The target was Protein N-acetyltransferase, RimJ/RimL family, from Saccharopolyspora.

Target sequence: MEVPVEIPAGPYRLRRWRSGDVGQVFRACQDPEIQRWTTVPVPYTEADAEGFVAGVGDQPVFAVTERGDDVLGSFGLVVEGEHGEVGCWVAPWARRIGVGEAAGRGLARWALGEAGLRRLEWIADVGNGASLRLAARIGFVPERTLPDYLENRDGTRSDAVLAVLHESP

Starting minibinder sequence: MTVEEYKELIKRELIAAKNSKEERAEAKKKLYKIAFENYEKYKREVRLFKFVDEDGDEHYFYFPFFA

The two are predicted to dock like this:
């Protein structure tokens, strides 16, 4: 799959990560909600941010920005065959202004269109209502519950919702 | 690479880099690339990988899908 330099996302854009983004990744990942609901390291260090930004390479994992270079979030896919699993976070300074919905729709249009994927998956903890509402706004439809699917930092496990999108929003 | 081989690579890379910020960043870059290339294979087995080295230092590796 050929990963584009940029994907349009309404008033925002998805672009490749750059070394200049490291500081904003580091700051965003101090956020308790990102740490709670994603698998970022805790404590999150500068080395983690440097490793992520430099290590993404040609994977379809993008920084979400507006016209400037401020990082508003991260949206990407783990691709296997013709399927993709969406992973994302919205920076604490960019919440409740439509970033997640716009970025998610933009990513999905590209993935199910030009990229040729046939199915997108969104997997979130059953208790992560914000994530599940966002998935619904993008167009994902819950398909099943995955029991004990997610391993938590304390060693316990949580049920997840698998939501699926087959058609471009 | 098998999950067991990847876990051994994680150990070697993190132990070798434990005293240098620059080496840790390079180790993470290498490990994250392999993780992204093998997401489905590793995510359930390597999501949070903890180990203790011979000096008693604790090490953690998080599957870096998000950051």
């Amino acid at each position: 799959m050929e990963v584009p330099v940029e994907i349009p996302a309404g008033p925002y854009r998805l672009r490749r990560w750059r070394s200049g983004d490291v500081g904003q990744v580091f700051r965003a990942c101090q956020d308790p909600e990102i740490q709670r609901w994603t698998t970022v390291p805790v404590p999150y260090t500068e080395a983690d941010a440097e490793g992520f930004v430099a290590g993404v390479g040609d994977q379809p994992v993008f920084a979400v920005t507006e016209r400037g270079d401020d990082v508003l979030g991260s949206f990407g896919l783990v691709v296997e065959g013709e399927h993709g699993e969406v992973g994302c976070w919205v920076a604490p300074w960019a919440r409740r202004i439509g970033v997640g919905e716009a970025a998610g729709r933009g990513l999905a249009r590209w993935a199910l269109g030009e990229a040729g994927l046939r199915r997108l998956e969104w997997i979130a903890d059953v208790g992560n209502g914000a994530s599940l509402r966002l998935a619904a706004r993008i167009g994902f439809v819950p398909e099943r519950t995955l029991p004990d699917y997610l391993e938590n930092r304390d060693g316990t496990r949580s049920d997840a919702v698998l939501a699926v999108l087959h058609e471009s929003p | 690479m098998t999950v067991e081989e990847y876990k051994e690579l994680i150990k070697r890379e993190l132990i070798a880099a434990k005293n240098s910020k620059e080496e840790r960043a390079e180790a993470k870059k290498k490990l994250y690339k392999i993780a992204f290339e093998n997401y489905e294979k590793y995510k359930r087995e390597v999501r949070l990988f903890k180990f203790v080295d011979e000096d008693g230092d604790e090490h953690y590796f998080y599957f870096p899908f998000f950051a």

All structures and changes in binding described here were predicted, not measured.

In the first trial, with K29Q and A67V present, predicted binding appeared diminished. Binder K29, on helix 2, had rested against target A54 and G55, which glutamine only grazed. The binder's last residue, A67, had packed against target Y44 and made a backbone hydrogen bond to it. Valine kept neither contact, and neighboring binder F66 lost its backbone hydrogen bond to target W89. Either mutation could have been responsible, and both were dropped.

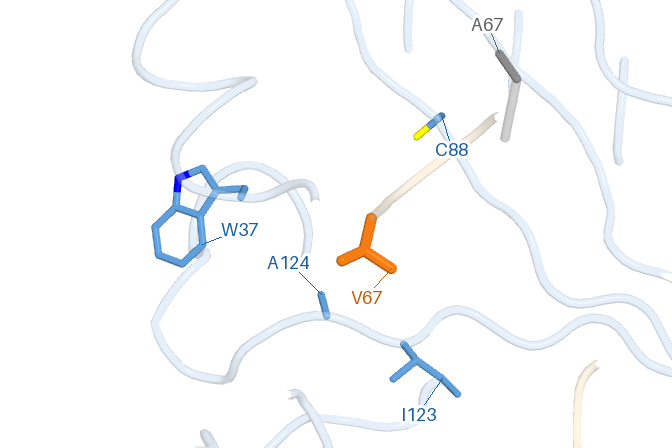
A67V with the old binder laid onto the new pose, showing the old side chain in gray, the new one in orange, and target W37, C88, I123 and A124 in blue. Only one of the repeated predictions is pictured each time, with dashes for its possible hydrogen bonds; only those that persist from model to model count as bonds in the text.

K29A and F65G, when placed in the starting design, left predicted binding about where it was. The new alanine sat against target G51 and A54. Glycine in the binder's C-terminal loop gave up the phenylalanine's packing on target G76, L77, V78, V86 and G87, while binder F66 picked up target V61. Gains and losses may have offset each other, and the pair was not kept.

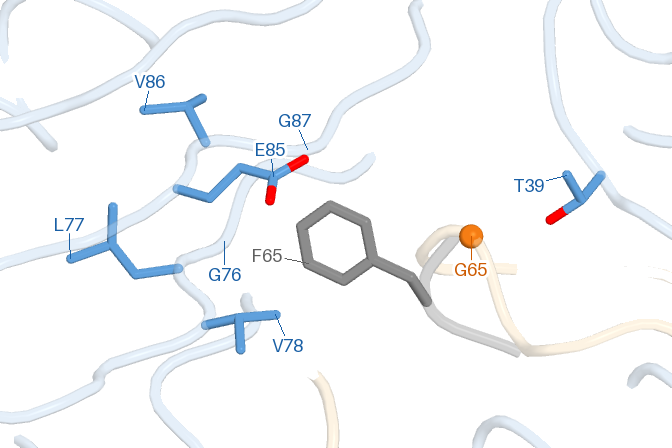
F65G with target T39, G76, L77, V78, V86 and G87.

Computed binding strength for the R44V variant seemed roughly level with the starting design. Binder R44 had leaned on target Y149 but also lay near the like charge of target R157. Valine made no lasting contact, so relief from repulsion may have balanced the lost packing. The starting design stayed.

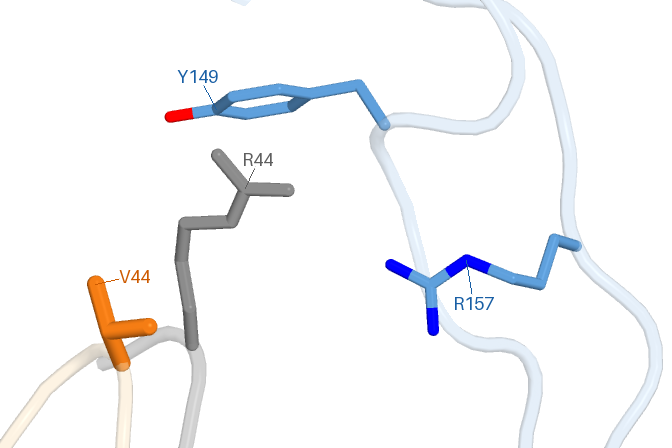
R44V with target Y149 and R157.

The trial of F36Q with A67S had a strongly unfavorable predicted effect on binding. Binder F36 had lain against target F52, V56, Q59 and V61, a largely hydrophobic patch that a polar glutamine would probably suit less well. The variant could not be placed reliably on the target, so its contacts and each mutation's share remained unknown. Both were discarded.

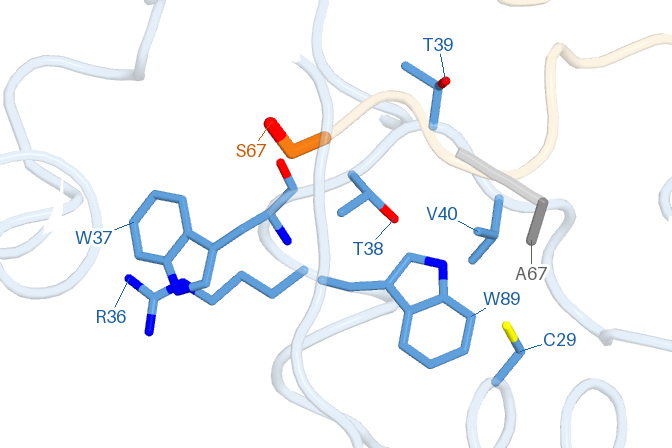
A67S, with the variant laid onto the earlier design's pose, near target W37, T38, T39, V40 and W89.

In the presence of F65G alone, predicted binding appeared enhanced. The ring's packing on the target strands around V78 and G87 disappeared, and glycine only brushed target F52 and V61. Along helix 2, binder A25 and K28 gained contact with target A47, and binder Y32 with target D48, though some other contacts lapsed. A flexible residue without a side chain may have let the loop and helix settle better. F65G was carried forward.

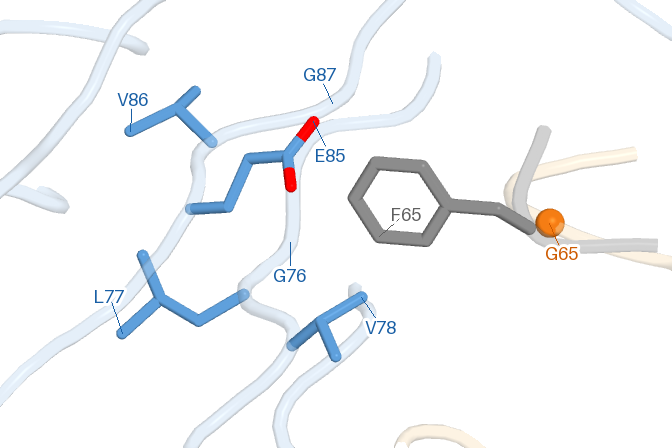
F65G with target G76, L77, V78, E85, V86 and G87.

A67I, when placed in the best design so far, shifted predicted binding very unfavorably. Alanine had fitted against target W89 while its backbone bonded to target Y44. Isoleucine instead hovered by target T39, E85 and G87, and binder F66 lost its backbone hydrogen bonds to target S74 and W89. The branched side chain was probably too bulky for the alanine's place and pulled the tail off its partners. A67 was retained.

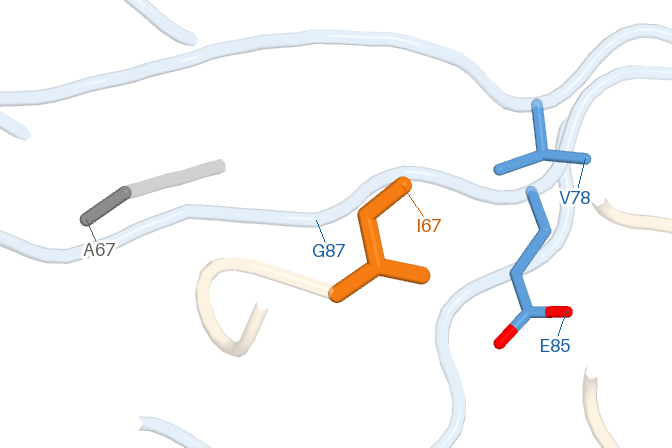
A67I, with the old binder laid onto the new pose, near target V78, E85 and G87.

Modeled binding strength for the variant with Y39L and E40N seemed higher than for the best design so far. Leucine packed against target V78, as tyrosine had. Binder E40 had been close to another negative charge, target E80, whereas neutral asparagine formed a hydrogen bond to the backbone of target V79. Trading repulsion for a hydrogen bond was a plausible explanation, although neither mutation was tested alone. Both were carried forward.

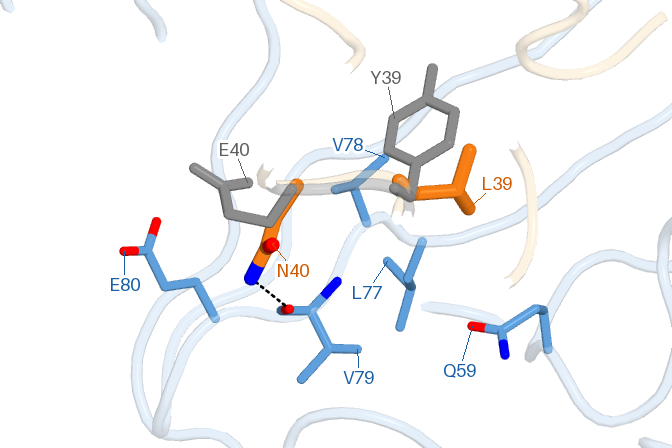
E40N and Y39L with target Q59, L77, V78, V79 and E80.

For K28I, R44D and L48F together, the predicted effect on binding was favorable. On binder strand 1, phenylalanine kept the leucine's contacts with target E151, N152 and R153 and also reached target T39. The other two mutations removed salt bridges, from binder K28 to target D48 and from binder R44 to target E85, leaving only glancing contacts. Binder Y32 regained target F52. Added packing may have mattered, but the contacts did not show how to divide the credit. All three were kept.

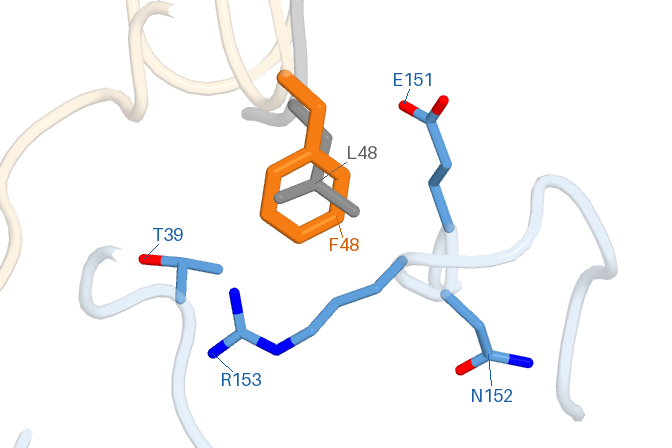
L48F with target T39, E151, N152 and R153.

With F36L and F48N present, predicted binding appeared greatly diminished. Binder F36 had covered target F52, G55, V56 and Q59, while binder F48 had spanned target T39 and E151 through R153. No dependable binding pose emerged for the variant. Losing aromatic rings at two separate patches probably removed too much packing, and both phenylalanines stayed.

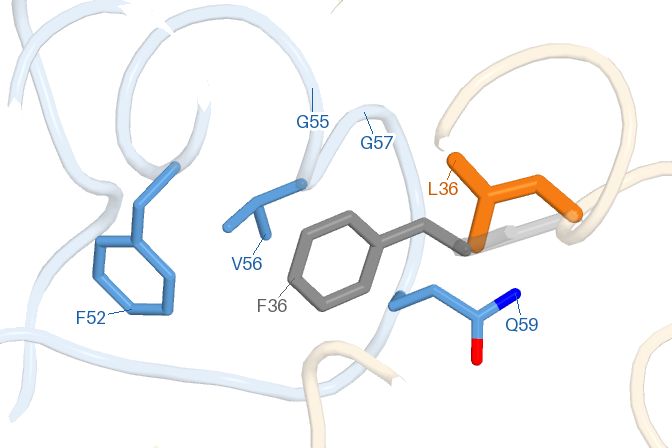
F36L with target F52, G55, V56, G57 and Q59.

Placing I28V, L39Y and A67I in the best design so far shifted computed binding sharply for the worse. Valine met target G51, and tyrosine preserved the contact with target V78. The terminal isoleucine moved from target Y44 and W89 to G87, and binder F66 again lost its backbone hydrogen bonds to target S74 and W89. The resemblance to A67I alone made that mutation the likeliest cause. None was kept.

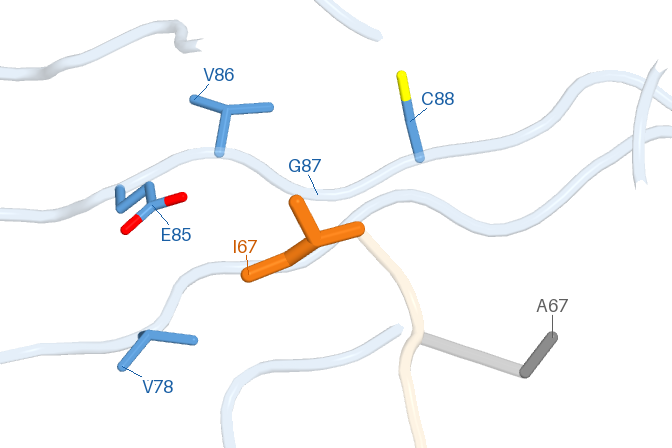
A67I, with the old binder laid onto the new pose, near target V78, E85, V86, G87 and C88.

Predicted binding strength for the K33E, L39D and R47M variant seemed far lower than for the best design so far. Binder K33 had only skimmed target G55, while binder L39 and R47 had packed on target V78 and T39, respectively. An aspartate facing a hydrophobic valine, and more negative charge near an acidic surface, could both have been costly. Without a trustworthy pose these remained guesses, and the variant was set aside.

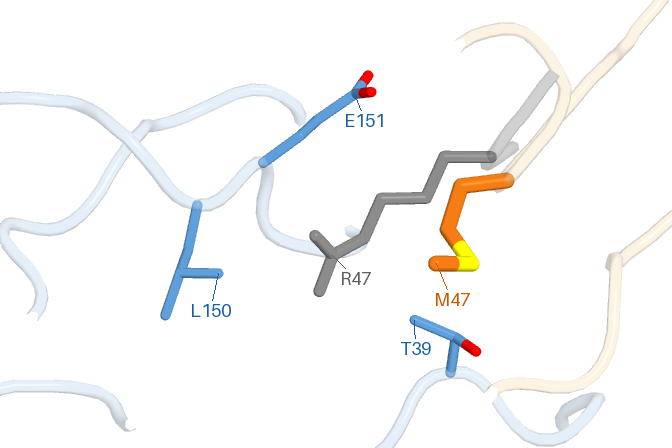
R47M, with the variant laid onto the earlier design's pose, near target T39, L150 and E151.

The trial of F48G with Y62F had an unfavorable predicted effect on binding. Glycine retained none of the ring's packing on target T39, E151, N152 and R153. On binder strand 2, F62 still touched target P41 but lacked the hydroxyl for the tyrosine's hydrogen bond to the backbone of target V42. Each mutation removed an interaction, so both may have contributed, and neither was adopted.

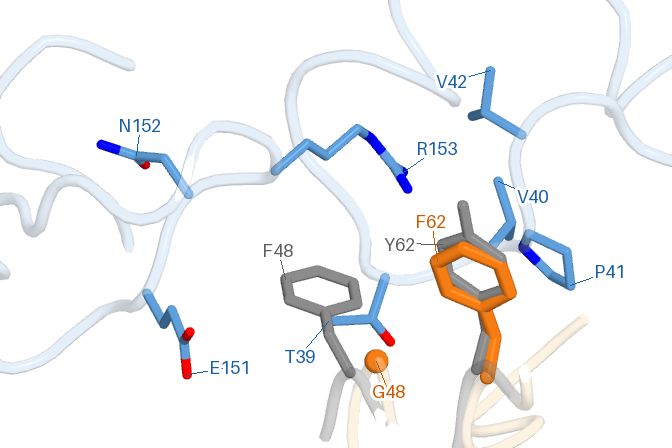
Y62F and F48G with target T39, P41, V42, E151, N152 and R153.

In the presence of F66R, modeled binding appeared diminished. Binder F66 had been lying on target V61, G76, L77, V78 and G87, much of the surface once covered by binder F65. Arginine went instead to target T39 and L150 and bonded to the backbones of target C88 and E151. The pose shifted, and binder A67 lost its hydrogen bond to target Y44. The new polar contacts apparently could not replace a ring on that nonpolar surface, and F66 stayed.

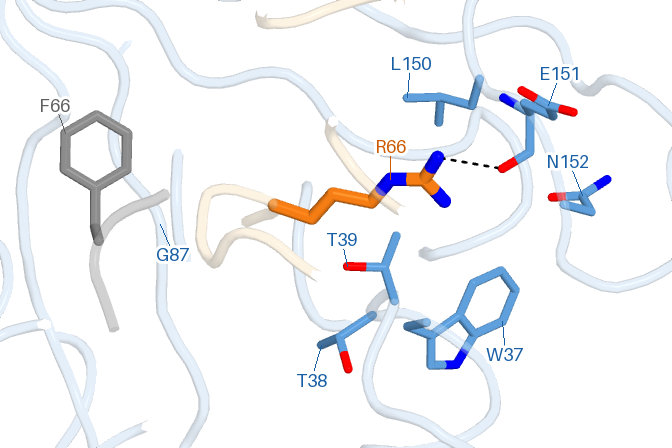
F66R, with the old binder laid onto the new pose, near target T39, G87, L150 and E151.

The reversions I28K and D44R, when placed in the best design so far, shifted predicted binding unfavorably. Lysine restored the salt bridge to target D48 and touched target A47, while arginine restored the bridge to target E85 and packed on target Y149. These richer contacts did not explain the decline. Because binder F48 was unchanged, the result suggested that I28, D44 or both were useful in their own right, and both remained.

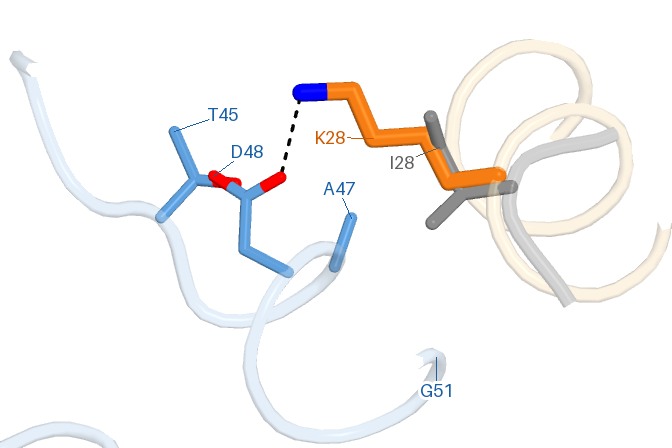
I28K with target T45, A47, D48 and G51.

Computed binding strength for the K29A and L39Y variant seemed higher than for the best design so far. Binder K29 had made only faint contact with target E50, G51 and A54, whereas alanine nestled against the latter two. Binder R24 and A25 also gained packing on that target helix, at A47, and tyrosine held target V78 as leucine had. A short side chain may have improved the fit between the helices, but K29A had shown no benefit alongside F65G earlier, so the tyrosine or the intervening mutations could have mattered. Both were carried forward.

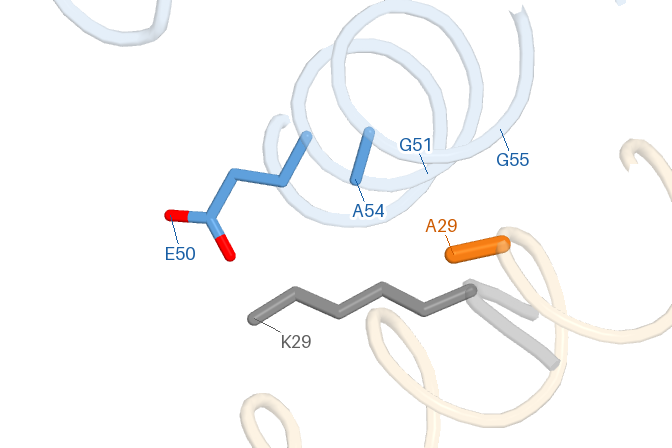
K29A with target E50, G51, A54 and G55.

For R24L, F63K and A67I together, the predicted effect on binding was strongly unfavorable. Leucine still met target A47 but could not keep the arginine's salt bridge to target D48. Binder position 63 lost its backbone hydrogen bond to target T39, and the terminal isoleucine again left target Y44 and W89, this time for G87 and C88. The salt bridge from binder K43 to target E85 also broke. All three mutations were dropped.

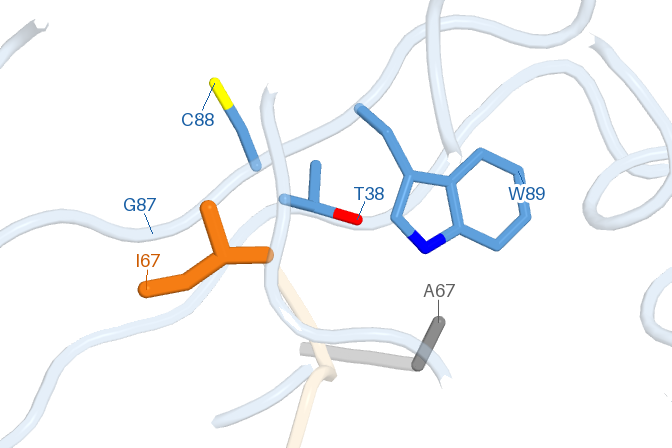
A67I, with the old binder laid onto the new pose, near target T38, G87, C88 and W89.

With only R24L and F63K present, predicted binding appeared diminished, though less severely, which implied that A67I had added to the previous loss. Binder K63 kept the backbone hydrogen bond to target T39. The salt bridge to target D48 was still missing, however, and binder F36 came away from target F52. Either loss could have contributed, and the pair was not kept.

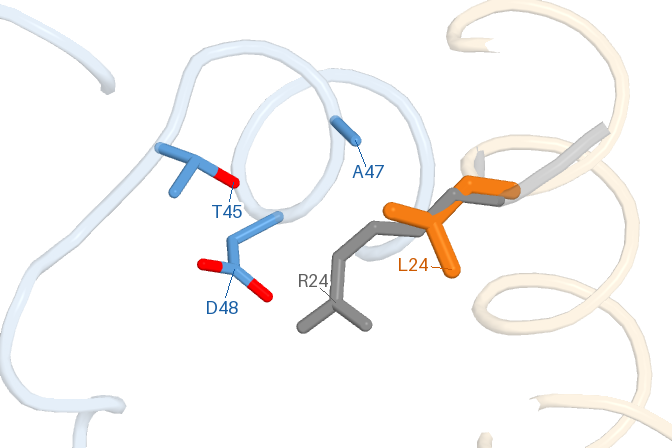
R24L with target T45, A47 and D48.

N40K and F63K, when placed in the best design so far, shifted predicted binding very unfavorably. Binder K40 still touched target E80, but it lost the asparagine's hydrogen bond and formed no salt bridge despite the opposite charge. Binder K63 kept its backbone bond to target T39, while binder Y62 lost its bond to target V42 and binder F36 again left target F52. F63K was never tested alone, so its share was uncertain. Neither mutation was adopted.

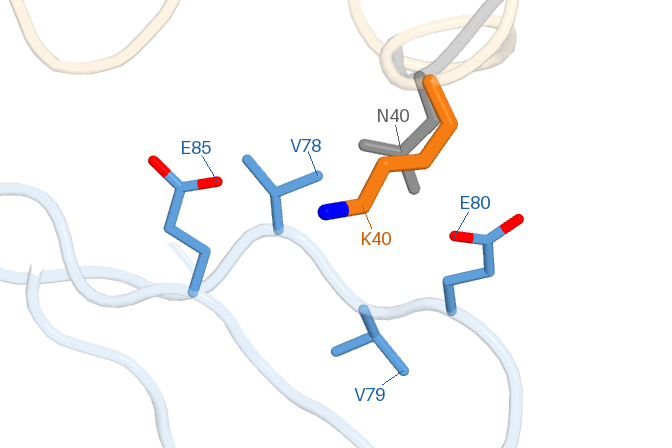
N40K with target V78, V79, E80 and E85.

The best design overall came from the K29A and L39Y trial and differed from the start by K28I, K29A, E40N, R44D, L48F and F65G. It was predicted to bind far better than the starting design, with a confidently modeled interface.

Final sequence: MTVEEYKELIKRELIAAKNSKEERAEAIAKLYKIAFENYNKYKDEVRFFKFVDEDGDEHYFYFPGFA

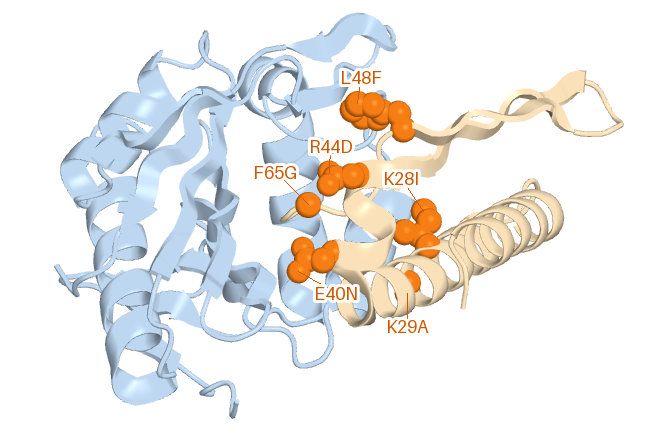
The whole final complex, with the target in pale blue, the binder in pale orange and the side chains that differ from the start as orange spheres.

The predictions favored a binder tail with glycine at 65, phenylalanine at 66 over target V61, G76 and G87, and alanine at 67 against target W89. That arrangement allowed backbone hydrogen bonds to target S74, W89 and Y44, and each of the three choices was supported by a single-mutation trial.

Elsewhere the evidence came mostly from combined mutations. On helix 2, the predictions favored R24 paired with target D48, nonpolar I28 and small A29 against the target helix around G51, and aromatic F36 on target F52 and V56. They also favored tyrosine or leucine at 39 on target V78 and neutral N40 beside target E80, with the unmutated binder Y32 and K43 holding target F52 and E85. Around the target's T39 loop, they favored binder R47, aromatic F48 and F63, and Y62 with its hydroxyl.

The predictions argued most clearly against a bulky, branched residue at binder position 67 and arginine at 66. Variants that replaced the rings at 36, 48 or 63, or put aspartate at 39, also fared poorly. Opposite charges alone were an unreliable guide, since restoring salt bridges at binder positions 28 and 44 lowered predicted binding.